Substitutions in a minibinder against an HTH dtxR-type domain protein

Target, an HTH dtxR-type domain-containing protein from the Terrabacteria group (possibly a single domain of it): MEMEKKLTESIEDYIETIYLDFSQDNRGVRITDLAQAMGVSKASANDAVKKLKSLGYVEHERYGQIYLTDSGEAMGIKIYEKHCIITKFLNQVLDVSPKVAENDACCIEHIISDETFEKMKAYLKDNE

Starting minibinder, 93 residues: MSPDERAFERFARLLRRAMPERELRSLLMRALRFIFFDADAAEIGFHFLREYLEEELRGSGDYREMREPLDFMARRYREPGVDFARYFRAFLR

In silico complex, binder last:
């Protein structure tokens, strides 16, 4: 369970990174650039990409460039929103320091239920 | 080079001197998530960078030099036409 949970978090972090760093230019991501952004070896990044491909979140093109599928992009948007909204809630509502809030949000975003997340999001909107 | 781009480039250069490439990229990626999202999140992102660097690099000459460009960017983020997220993204590529 612990190892499986960590692997799931890693895969979601890969999707978010691809979404934020590389998809905005309508250009693919190179495996070496992804590895560098994630702070991992090229071999580890390649293994993660193979898993993402098998799950339908990315596709390969010639010369090693990687693109998000529609499913991958939707997942990336969802994870990114969770990260930001959870961090804002912890910092602005609970007065948790920015560093601690970001750290905690990184863990919470992978396990939080949709119901809890939507209530946090609604609270922030209603109490702007 | 614009003052905004100059501030980012100085910050990034000092950061490269102060920490390993893997750590610096991870840090900037964590901050970029906020800076790209919306203005309130971006404020949190700059405070996150300041808090992190103050804790990790307190007492170093590089940190003392970083404060000015970091504070400059944090004051400028909300100004019309300013896009520090662009510089962060370009650097991380």

The site was mostly helical. It included an acidic stretch around target E16, D21 and D25, a largely uncharged patch at Y80, H83, C84, I85 and T87, and a mixed surface bearing K88, P98, K99 and E102. The binder faced it mainly with helices 2 and 3. All structures and binding effects here were computed, and only experiments could confirm them.

Step 1 combined F34K and I44Q, and binding was predicted to be far weaker than in the starting design. Binder F34 had rested against target H83, C84, T87 and E102, and binder I44 against target K88, N91 and P98. The variant could not be placed reliably. Polar side chains may have suited these packing sites poorly, but neither substitution could be blamed alone.

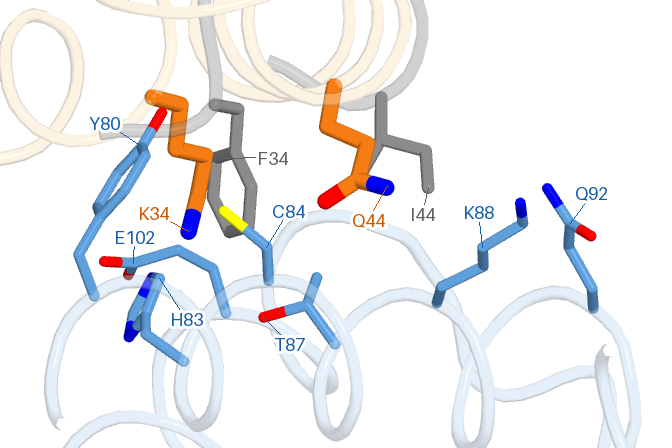
F34K and I44Q near target C84, T87 and K88, with old side chains gray, new ones orange and target residues blue. Only one of the repeated predictions is pictured each time, with dashes for its possible hydrogen bonds; some don't hold up in repeat predictions, and the text doesn't count them.

With M29R in place at step 2, the binder was predicted to match the starting design. Methionine had touched target D21, whereas arginine formed a salt bridge with it and a hydrogen bond to the backbone of target A37. The charges were complementary but brought no clear benefit, and the starting design remained the current lead.

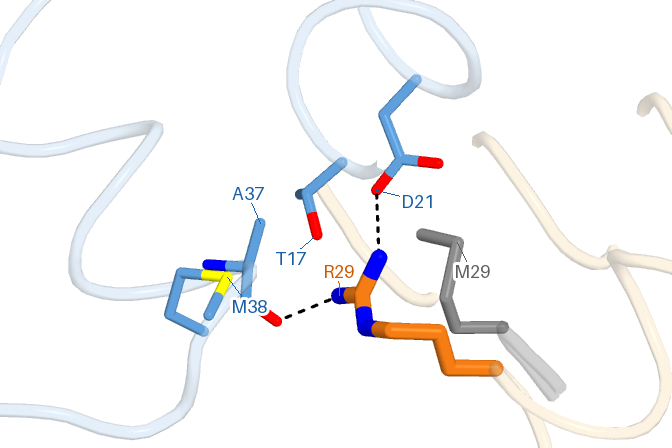
M29R beside target D21 and A37.

In step 3, the E56Q variant's affinity was estimated to be close to that of the current lead. E56, on binder helix 3, had only grazed target K99, and glutamine made no lasting contact, so the charge probably contributed little.

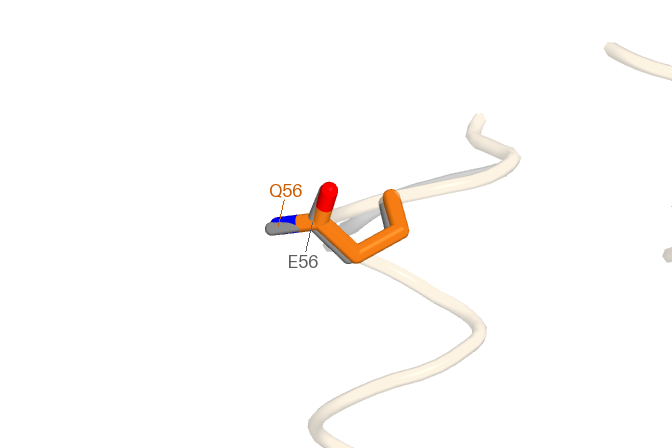
E56Q, with the old binder laid onto the new pose and no target residue close enough to draw.

For F34L, step 4, the predicted binding outlook was strongly positive. Leucine kept this helix 2 position against target C84 and T87 while giving up H83 and E102, and binder R33 gained a salt bridge with target E102. A smaller hydrophobic side chain may have fitted the patch more easily than the ring. This variant became the current lead.

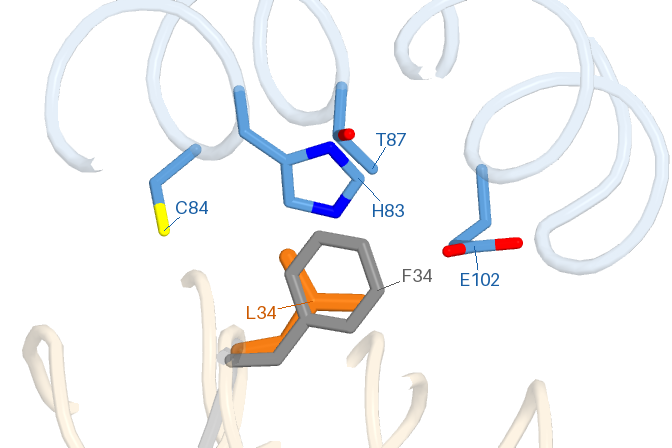
F34L with target H83, C84, T87 and E102.

In the R30V variant of step 5, modelled binding was far weaker than in the current lead. R30, on binder helix 2, had made a salt bridge with target E102 and a hydrogen bond to target N103. Valine still touched E102 but could form neither bond, suggesting that the position needed arginine's charged, hydrogen-bonding tip.

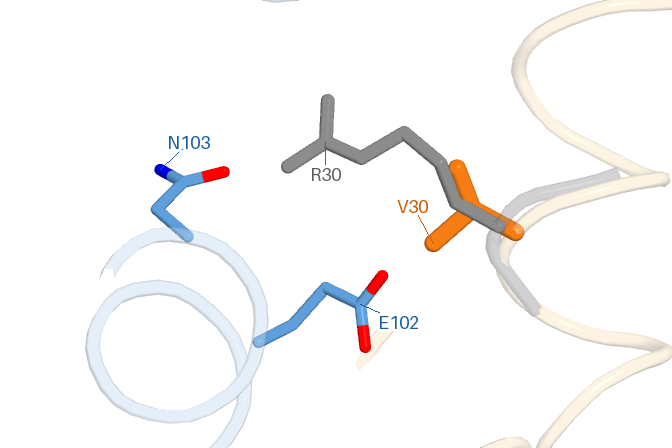
R30V beside target E102 and N103.

With M29R in place at step 6, now alongside L34, the binder was predicted to outperform the current lead. Arginine again paired with target D21 and bonded to the A37 backbone. This time it also lay against A37, and binder F36 reached target Y80. The extra packing might explain the difference from step 2, and the substitution's value seemed to depend on its background. M29R was carried forward.

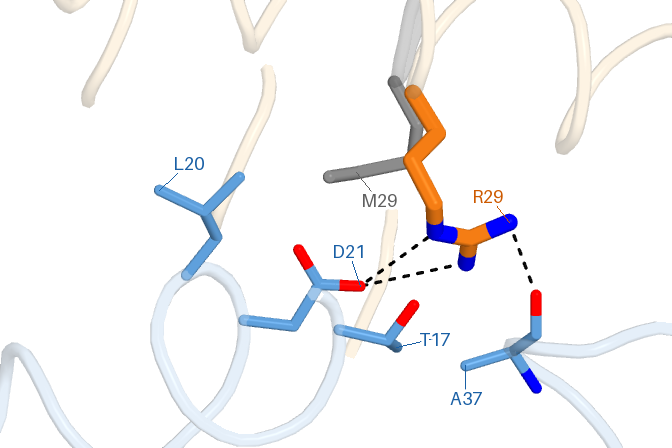
M29R with target L20, D21 and A37.

In step 7, the R33I variant's affinity was estimated to be lower than that of the current lead. From binder helix 2, R33 had formed salt bridges with target E16 and E109 and a hydrogen bond to H83. Isoleucine lost these, although it sat against target L20, Y80 and H83 and kept the backbone hydrogen bond to Y80. Either the missing polar bonds or the fit of a branched hydrophobic group could have been responsible.

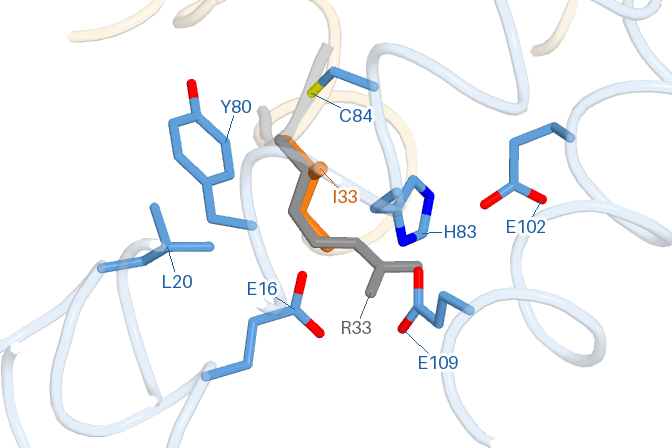
R33I among target E16, L20, Y80, H83 and E109.

Step 8 paired F37R with I44H, and the computed outlook was strongly negative. Binder F37 had covered target Y80, E81, C84 and I85, while binder I44 had met target K88, N91 and P98. No dependable binding arrangement emerged. Lost hydrophobic packing was a plausible cause, though the two effects could not be separated.

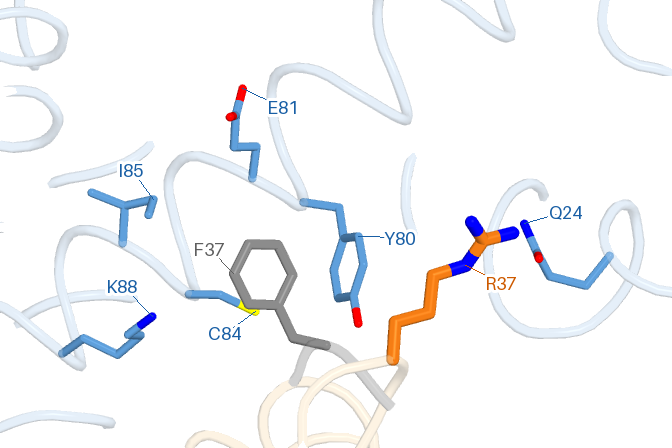
F37R laid onto the earlier design's pose, near target Y80, E81, C84 and I85.

In step 9, the variant with F36R and H47G was predicted to bind more strongly than the current lead. On binder helix 2, F36 had leaned on target Q24 and Y80. Arginine stayed against Y80, reached L20, and hydrogen-bonded to Q24 and the L20 backbone. On helix 3, glycine gave up most of histidine's contact with target P98, while binder I44 gained contact with target T87. Arginine's ability to pack and donate hydrogen bonds may have helped, but neither substitution was tested alone. Both were carried forward.

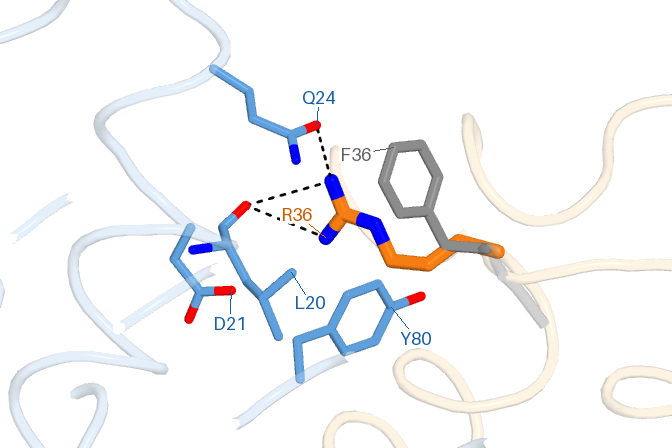
F36R with target L20, Q24 and Y80.

With R33S in place at step 10, the binder was expected to perform about as well as the current lead. Serine kept only the backbone hydrogen bond to target Y80, losing the links to target E16, E109 and H83. The contacts did not explain this tolerance. It suggested that isoleucine's shape, more than the lost charge, had been the difficulty in step 7, although the backgrounds differed. The current lead kept R33.

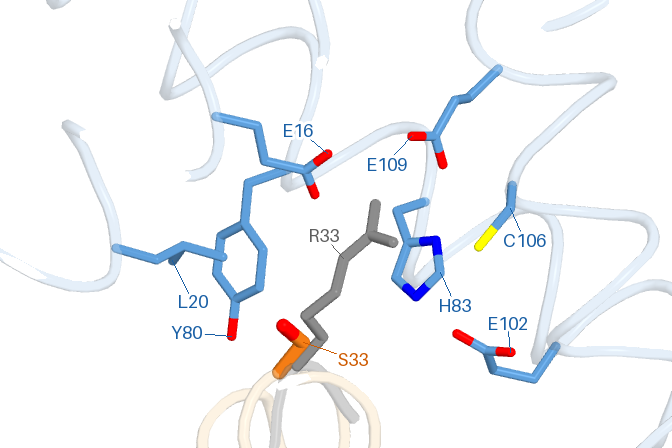
R33S among target E16, Y80, H83 and E109.

In step 11, the R64E variant's estimated affinity was close to that of the current lead. Neither side chain at this helix 4 position engaged the target steadily, which probably explained why reversing the charge mattered little.

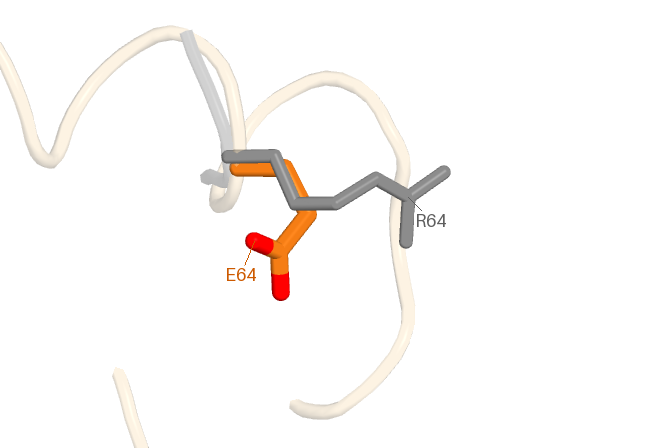
R64E, with no target residue close enough to draw.

For G47Y, step 12, the predicted outlook was neutral. Tyrosine restored packing against target P98, but binder E51 lost its contact with that proline, and binder L34 lost one it had regained with target E102. These changes may have cancelled out, and glycine stayed.

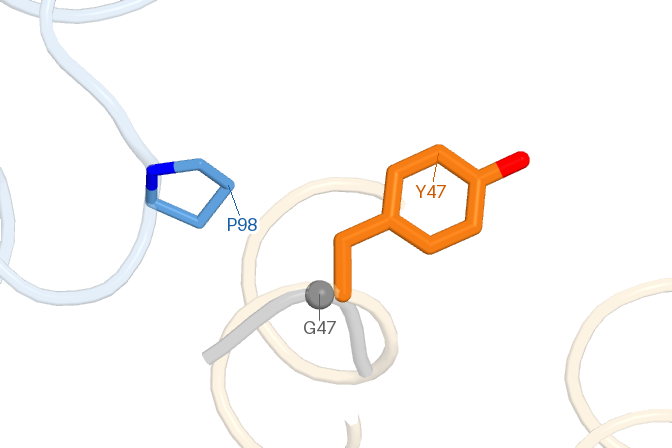
G47Y beside target P98.

Step 13 combined D38W and E51H, and computed binding was far weaker than in the current lead. D38, in a binder loop, had formed a salt bridge with target K88. E51, on helix 3, had lain against target P98 and K99 and bonded to the K99 backbone. The variant's placement was uncertain. Trading a charge pair for a bulky ring may have been costly, but a contribution from histidine could not be excluded.

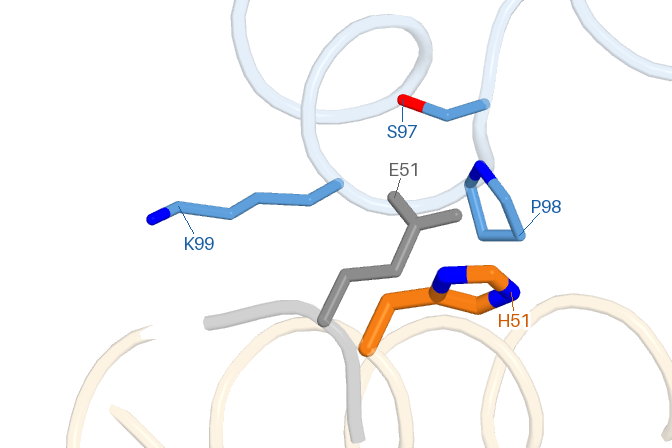
E51H near target S97, P98 and K99.

With E51N in place at step 14, the binder was predicted to match the current lead, which stayed unchanged. Asparagine preserved the packing with target P98 and K99 and the hydrogen bond to the K99 backbone, so a negative charge appeared unnecessary here.

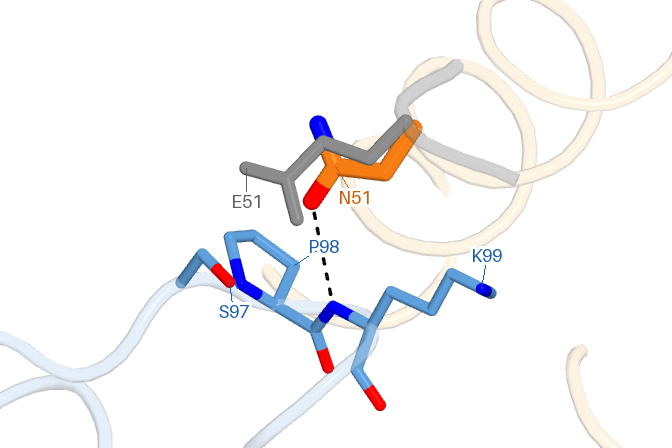
E51N near target S97, P98 and K99.

In step 15, the D40T variant's affinity was estimated to be similar to that of the current lead. Aspartate, early in binder helix 3, had only brushed target K88 and Q92. Threonine met both more fully, with no evident benefit, and was not kept.

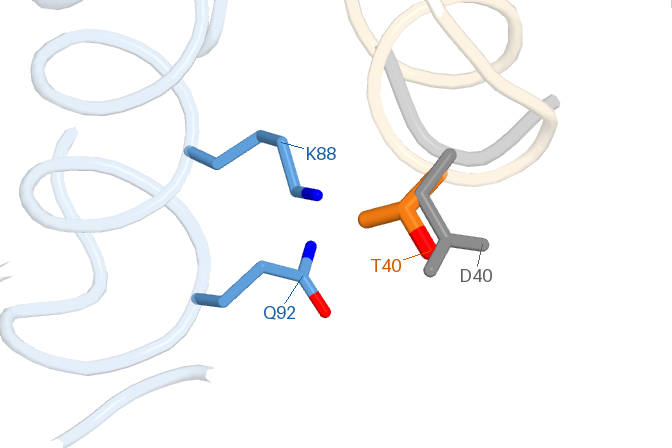
D40T beside target K88 and Q92.

For F37P with A41F, step 16, the modelled outlook was negative. Proline lost binder F37's packing with target Y80, E81, C84 and I85 and its backbone hydrogen bond to Y80. On helix 3, F41 added target C84 to the K88 contact that alanine had made. Binder R36 exchanged its hydrogen bonds to target L20 and Q24 for one to Y80, and the salt bridge with target K88 passed from binder D38 to D40. Proline, which lacks a backbone NH, may have distorted the end of helix 2 as well as removing the ring.

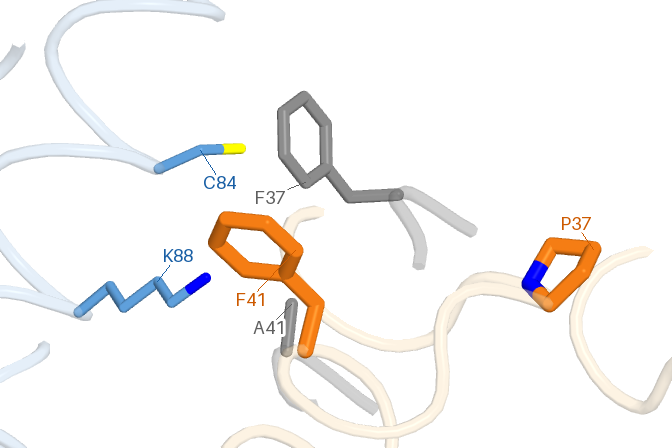
F37P and A41F near target C84 and K88, with the old binder laid onto the new pose.

In the R89D variant of step 17, predicted binding was about as strong as in the current lead. This helix 5 position lost its salt bridge with target D25, and binder R36 lost its hydrogen bonds to target L20 and Q24 and its packing with Y80. The contacts left the unchanged outcome unexplained, and R89 stayed.

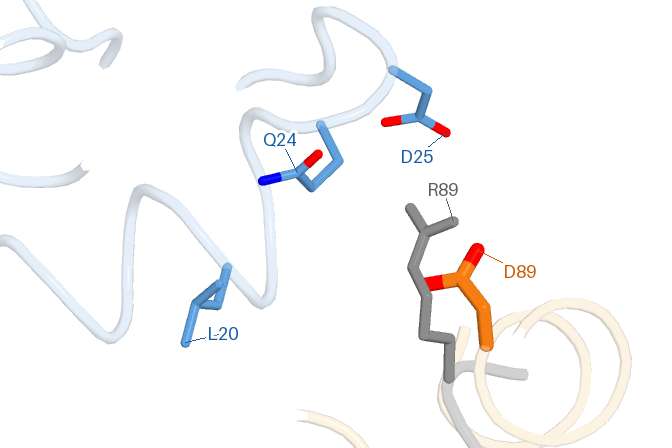
R89D with target L20, Q24 and D25.

With R22V in place at step 18, the binder was expected to match the current lead. R22, on binder helix 2, had only skimmed the target loop at G39, and valine made no steady contact, so there was probably little to lose.

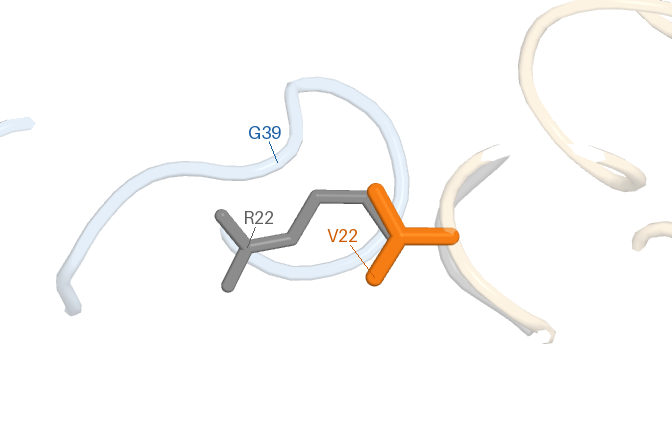
R22V near target G39.

In step 19, the affinity of the variant with P3E and F37P was estimated to be far lower than that of the current lead. Position 3, on binder helix 1, had no stable contact before or after. P37 again left the patch around target Y80, and binder R33 lost its backbone hydrogen bond to Y80. Proline was the likelier cause, and F41 may have softened its effect in step 16, though no variant isolated either.

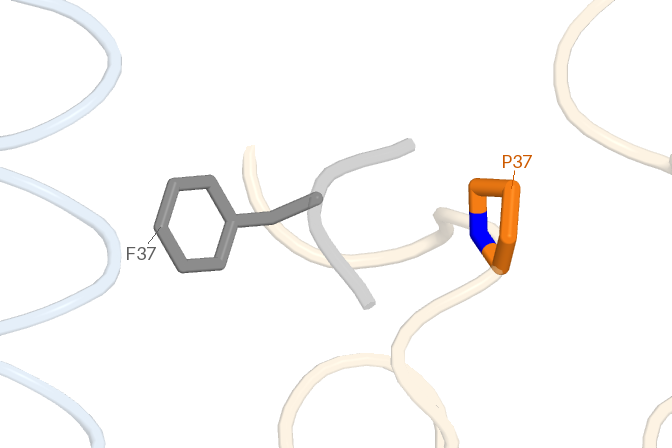
F37P, with the old binder laid onto the new pose and no target residue close enough to draw.

The best design overall came from step 9. It carried M29R, F34L, F36R and H47G, and was predicted to bind far better than the starting design.

Final sequence: MSPDERAFERFARLLRRAMPERELRSLLRRALRLIRFDADAAEIGFGFLREYLEEELRGSGDYREMREPLDFMARRYREPGVDFARYFRAFLR

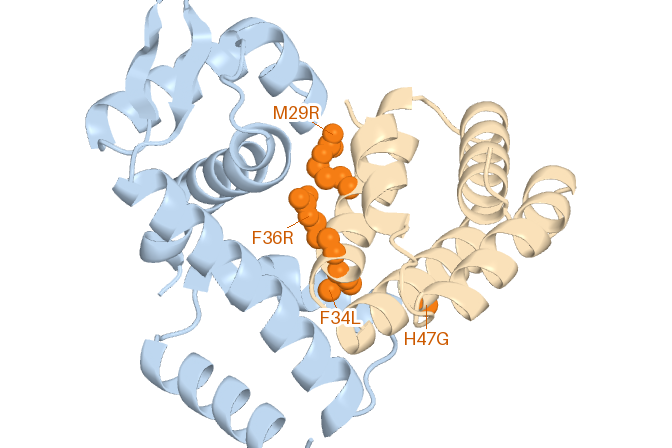
The whole final complex, with the target pale blue, the binder pale orange and the side chains that differ from the start as orange spheres.

Against this target, the predictions favored a binder whose helix 2 combined hydrophobic packing with nearby arginines. Leucine was preferred to phenylalanine at binder position 34, against target C84 and T87, and every variant that removed F37 from the patch around target Y80 fared worse. Arginine was strongly preferred to valine at position 30, facing target E102, and helped at position 29, facing target D21, once L34 was present. R36, bonding to target L20 and Q24, was favored in combination with G47.

Beyond helix 2, the favored design kept acidic D38 opposite target K88 and hydrophobic I44 against target T87, K88, N91 and P98, although both were changed only in paired substitutions. Binder F48 and E55 also met the target around K99 but were never varied. Position 51 accepted a neutral hydrogen-bonding side chain, and the single substitutions at 22, 40, 47, 56, 64 and 89 made little predicted difference. The predictions argued against isoleucine at 33, where serine was tolerated, and against combinations that put proline at 37, tryptophan at 38, or charged or polar side chains at 34, 37 and 44.